Biochemist: What are we starting from, and how does it sit?

The target is a bacterial coiled coil domain-containing protein: MTTKEEFLTKAQTIIDTQQAKLEQLKEKVQDESGEALAEIKEAISNLEPKLEQAKAKVSEIADAADDKWKDLKETLEAGWEEASNQLEAGWNNLTDSIKSMFS

The starting design is a 90-residue minibinder: SKKKKRKKLKKRVRRLKERAYPEFKELLDRYGLSESDRREIEDLFRERVLLIDQYVDIEGEDADEDVIEAFYDKLLEIVFAYIKRVAAAQ

Computed backbone of the complex, before any changes:
Amino acid sequence: MTTKEEFLTKAQTIIDTQQAKLEQLKEKVQDESGEALAEIKEAISNLEPKLEQAKAKVSEIADAADDKWKDLKETLEAGWEEASNQLEAGWNNLTDSIKSMFS
Amino acid sequence: SKKKKRKKLKKRVRRLKERAYPEFKELLDRYGLSESDRREIEDLFRERVLLIDQYVDIEGEDADEDVIEAFYDKLLEIVFAYIKRVAAAQ
Repeated sequence: MTTKEEFLTKAQTIIDTQQAKLEQLKEKVQDESGEALAEIKEAISNLEPKLEQAKAKVSEIADAADDKWKDLKETLEAGWEEASNQLEAGWNNLTDSIKSMFS
Repeated sequence: SKKKKRKKLKKRVRRLKERAYPEFKELLDRYGLSESDRREIEDLFRERVLLIDQYVDIEGEDADEDVIEAFYDKLLEIVFAYIKRVAAAQ
């Protein structure tokens, strides 16, 4: 397995897992109207662009030709790492919002 | 294993929920609330339980059972304080 192929498999697995989790959470709250749930819906909506950004980074890596990958590997990996970090921060903001409802 | 941790977590969460509902019902029935106020408070409780369930879903097998128990304890405190405030206004 090449380094590029291994990287893409890991990144795509992360995206697929988080996409499914996000869709499940959206579905559970979409018909709820309570004030506490409005804050949670906003936190969920803030995750969507972060997930789209992570998807865009994976696509950029997938589209890179093998000779481009050799030259740009560190830059492409750094872009994914940044997007992945922002996505993780988005999830932490969501759980922090939930915790605040019980303080 | 991850599967065993998830199964144990689900059992713990279920037991916490099964303990919380009878206590909530007792608190709700203790005061002679209007049907409108009763339904509002039932909605508050249900919405907060949904939030706890979402927290568990997000954290997965790594969810801290003591934190979840604390959420249920706080939920009952919040609901009881609200019930007392509503009852005092009657």

Structural biologist: Every structure and binding verdict here is computed, not measured. The binder's second helix lays L51, I52, Y55 and I58 along a largely hydrophobic target surface that includes L25, L37, I40, I98 and F102. Binder R46 and D57 form salt bridges with target E32 and K28, and the third helix also reaches target F102.

Biochemist: What does the mutation I52V do?

Structural biologist: It is predicted to be very damaging. Binder I52 rests against target F102, and valine is a carbon shorter. That reach may matter, but the variant cannot be placed reliably enough to tell.

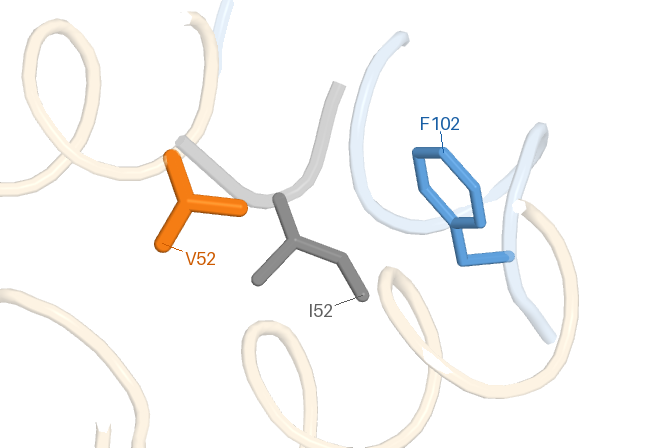
I52V beside target F102, with the old side chain gray, the new one orange and target residues blue. Here and below, any dashes link polar atoms that lie close in one sampled model; the text follows the consensus of the predictions, so the two can differ.

Biochemist: And L51V, next door?

Structural biologist: It outperforms the start in silico and becomes the working design. Valine keeps target I40, M101 and F102 and trades L37 for I98. Binder Q54 also gains target V29, and binder L75 gains target F102, so less bulk may let the helices settle closer.

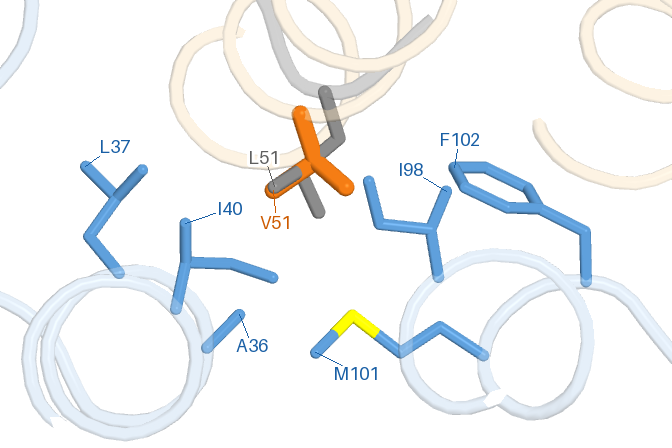
L51V among target L37, I40, I98, M101 and F102.

Biochemist: What about S34T/I68V?

Structural biologist: The pair is predicted to be tolerated, without benefit, and is not kept. Neither the loop position, 34, nor the third-helix position, 68, steadily contacts the target before or after.

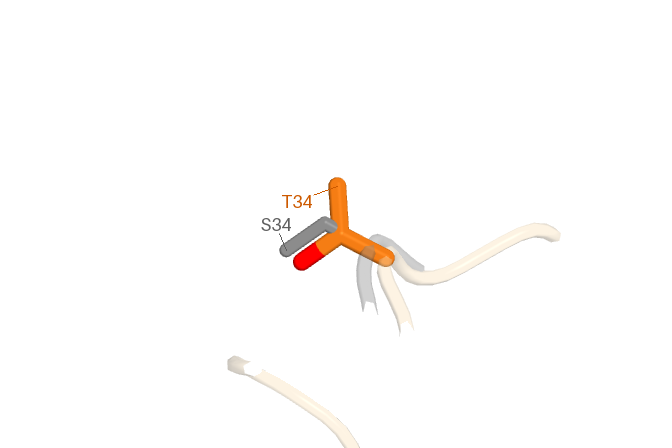
S34T, with no target residue close enough to draw.

Biochemist: L75I, in the third helix?

Structural biologist: It is expected to hurt badly. Either side chain meets target F102, but binder V51 loses target I40, and binder K74 loses target S103. Isoleucine branches next to the backbone, which may shift how this helix sits.

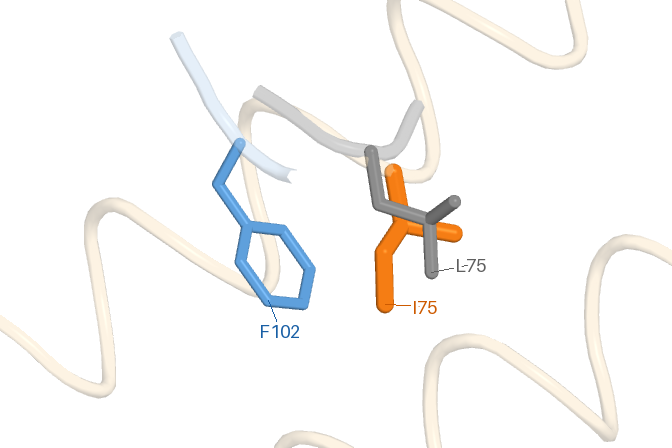
L75I beside target F102.

Biochemist: How does Y55F/E59Q fare?

Structural biologist: It greatly underperforms in silico. In the working design's second helix, Y55 lies against target T95, I98 and K99, while E59 grazes target T95. The mutations remove a hydroxyl and a charge, but there is no dependable model of this complex, and neither can be blamed alone.

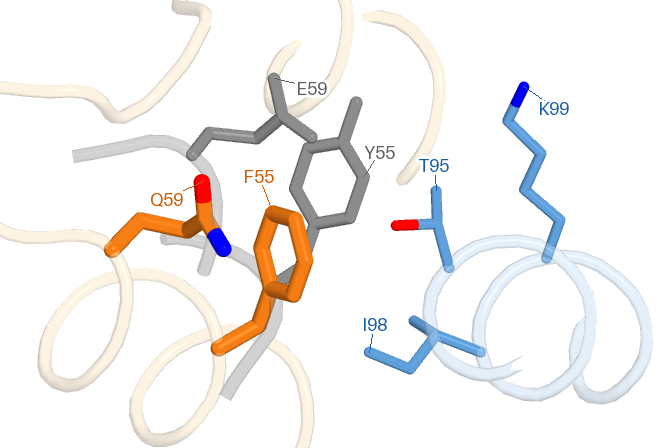
Y55F/E59Q near target T95, I98 and K99.

Biochemist: What happens with V51A?

Structural biologist: It is predicted to be neutral, so valine stays. Alanine retains target M101 but gives up I40, I98 and F102. Binder R48 gains packing against target M101, while binder E47 approaches the similarly negative target E32. The gains and losses may cancel.

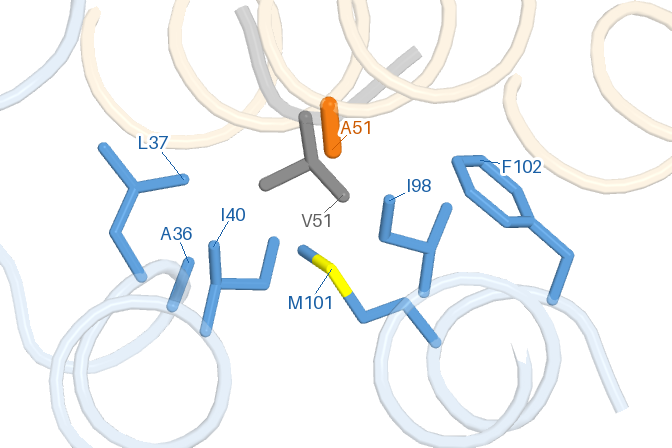
V51A among target L37, I40, I98, M101 and F102.

Biochemist: And Q54L/I58V, further along that helix?

Structural biologist: This pair is expected to help, and both join the working design. Binder L54 lacks glutamine's hydrogen bond to the backbone of target L25, but keeps packing against L25 and V29 and adds K28. Binder V58 loses target T95 while retaining L25, W91, L94 and the backbone hydrogen bond to K21. Leucine plausibly suits this greasy patch, although some packing is lost elsewhere and the trial cannot separate the two mutations.

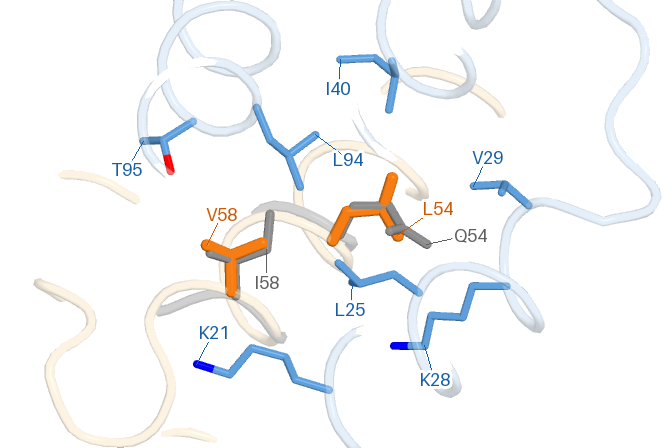
Q54L/I58V with target K21, L25, K28, V29, L94 and T95.

Biochemist: What does K5R/L75A give?

Structural biologist: No real change is predicted, and it is set aside. Binder position 5, in the first helix, has no lasting target contact. Position 75 now only brushes target F102, whether leucine or alanine.

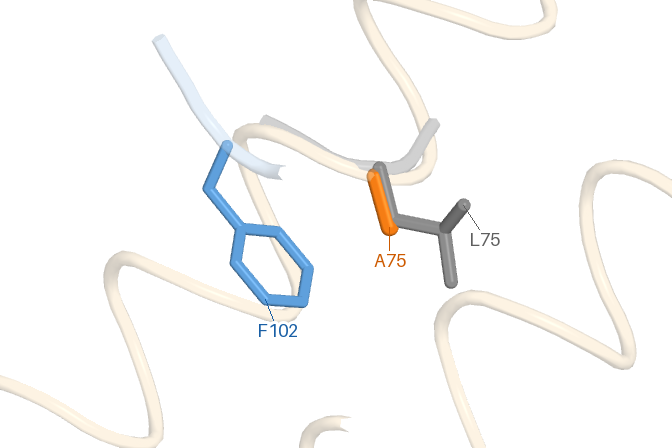
L75A beside target F102.

Biochemist: And K25R in the binder?

Structural biologist: It performs about the same in silico, so lysine stays. The swap preserves a positive charge at a first-helix site where neither residue engages the target.

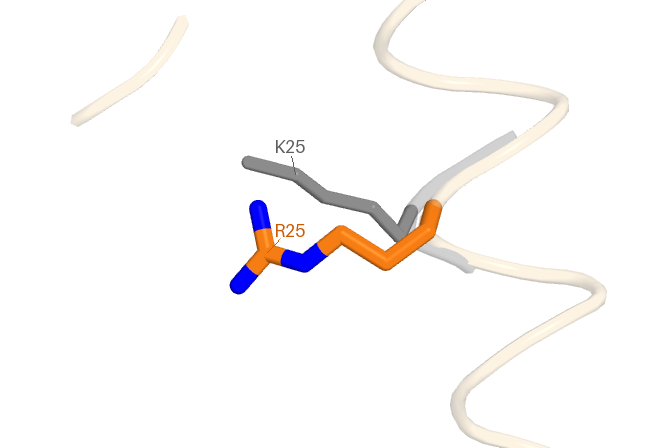
K25R, with no target residue near enough to show.

Biochemist: What about L50S/I52V?

Structural biologist: That is predicted to be severely damaging. Binder L50 leans on target E32, which serine hardly reaches. Binder V52 still meets target F102, but binder Y55 loses target T95. Since I52V fares badly alone, it could explain the result, leaving serine's share unknown.

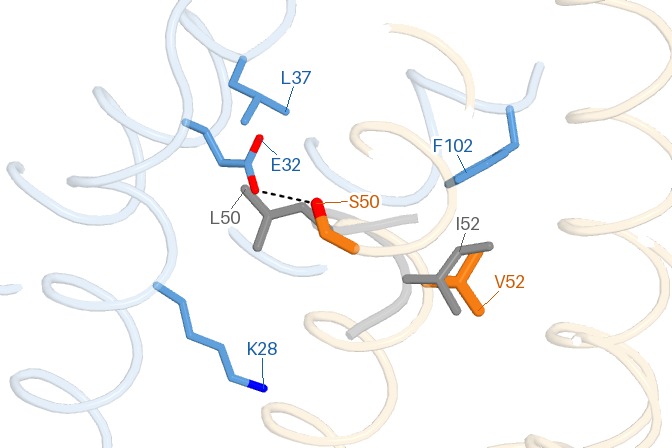
L50S/I52V with target K28, E32, L37 and F102.

Biochemist: And L75A by itself?

Structural biologist: It is predicted to be tolerated, though it is not carried forward. Contact with target F102 remains marginal, while binder V51 regains target I40 and binder Y55 loses target T95. Leucine's bulk seems dispensable here, suggesting that isoleucine's problem is shape.

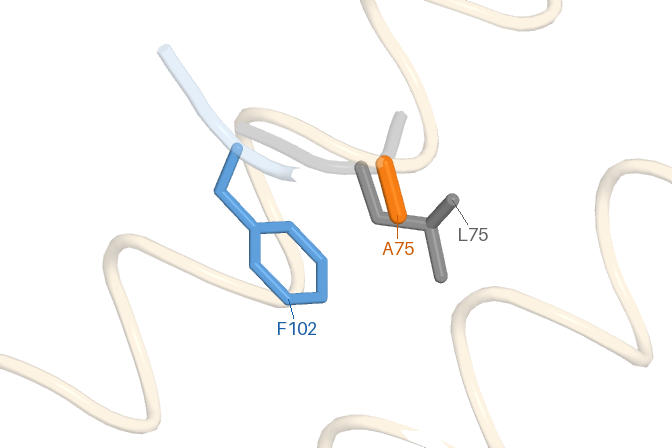
L75A next to target F102.

Biochemist: What does V51A do in the present working design?

Structural biologist: Here it is predicted to be advantageous, and it is kept. Alanine holds onto target F102 and releases I98 and M101, while binder E47 regains target L37. The same mutation is neutral before Q54L/I58V, so that pair may seat the helix in a way that favors a smaller residue.

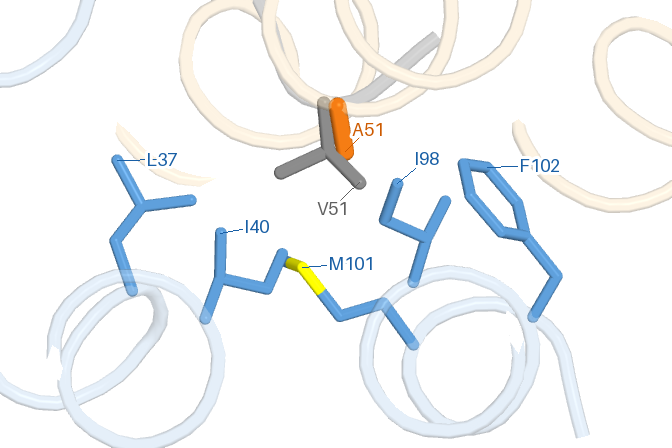
V51A with target L37, I40, I98, M101 and F102.

Biochemist: How about D57E?

Structural biologist: It is expected to make little difference, and aspartate stays. Binder D57 has a hydrogen bond to target Q24 and a salt bridge with K28. The longer glutamate instead lies against target Q24 and L25, perhaps an even trade.

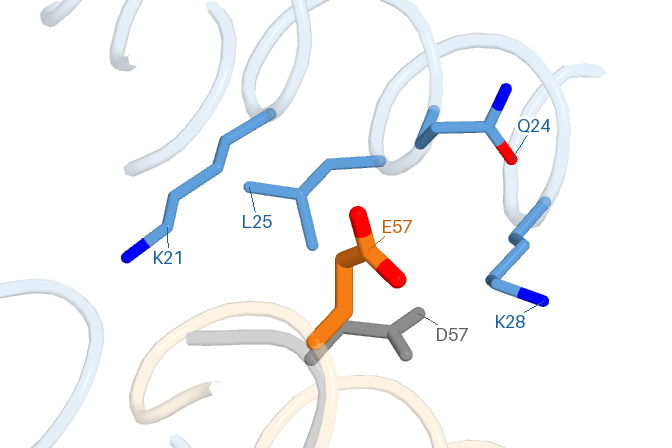
D57E near target K21, Q24, L25 and K28.

Biochemist: And I52Y?

Structural biologist: It underperforms by a wide margin in silico. Despite its size, tyrosine only skims target F102, and binder Y55 loses target I98. A new hydrogen bond from binder E59 to target T95 does not compensate. With valine also faring poorly, the site appears to need isoleucine's particular fit.

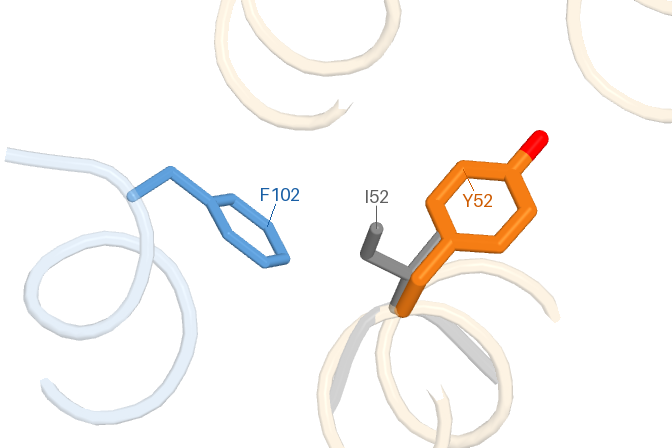
I52Y beside target F102.

Biochemist: What does L50I do?

Structural biologist: It is expected to hurt. Isoleucine keeps target E32 and adds L37, while target K99 switches from binder F71 to V67. More packing appears than disappears, so the contacts do not explain the decline.

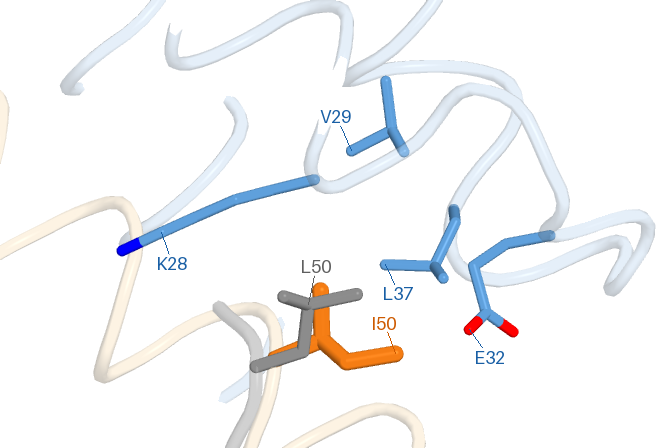
L50I with target K28, V29, E32 and L37.

Biochemist: And I78T, in the third helix?

Structural biologist: It comes out level in silico and is not adopted. The smaller, polar threonine loses isoleucine's contact with target F102, and binder R48 loses its hydrogen bond to the backbone of target M101. Both interactions seem expendable here.

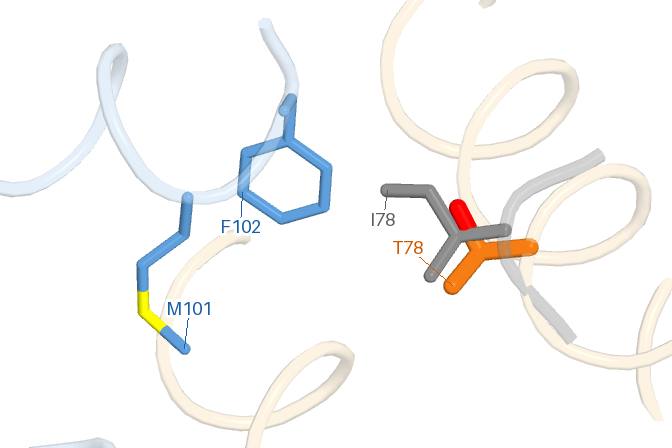
I78T near target M101 and F102.

Biochemist: Which design is best overall?

Structural biologist: The one carrying L51A/Q54L/I58V, which far outperforms the start in silico and has a confidently predicted interface: SKKKKRKKLKKRVRRLKERAYPEFKELLDRYGLSESDRREIEDLFRERVLAIDLYVDVEGEDADEDVIEAFYDKLLEIVFAYIKRVAAAQ

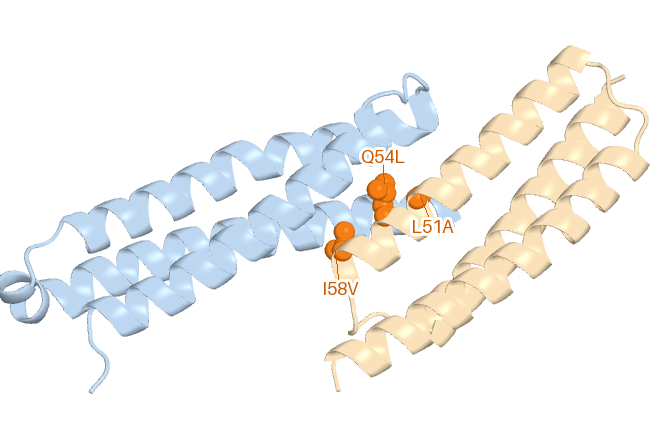
The final complex, with the target pale blue, the binder pale orange and side chains that differ from the start as orange spheres.

Biochemist: So what does this target want from a binder?

Structural biologist: The predictions favor a helix with closely fitted hydrophobic side chains. Against target F102, they prefer a small residue at binder position 51 and isoleucine at 52. Around target L25, they favor binder L54 and V58 together. Binder L50 meets target E32, Y55 covers target T95 and I98, and R48, F71 and K74 help enclose target F102. Binder R46 and D57 supply flanking salt bridges, though glutamate is tolerated at 57.

They argue against valine or tyrosine at 52, isoleucine at 50 or 75, and the pairs L50S/I52V and Y55F/E59Q. Conservative swaps away from the interface offer no predicted gain, while a neutral mutation within it can be worth revisiting once its neighbors change.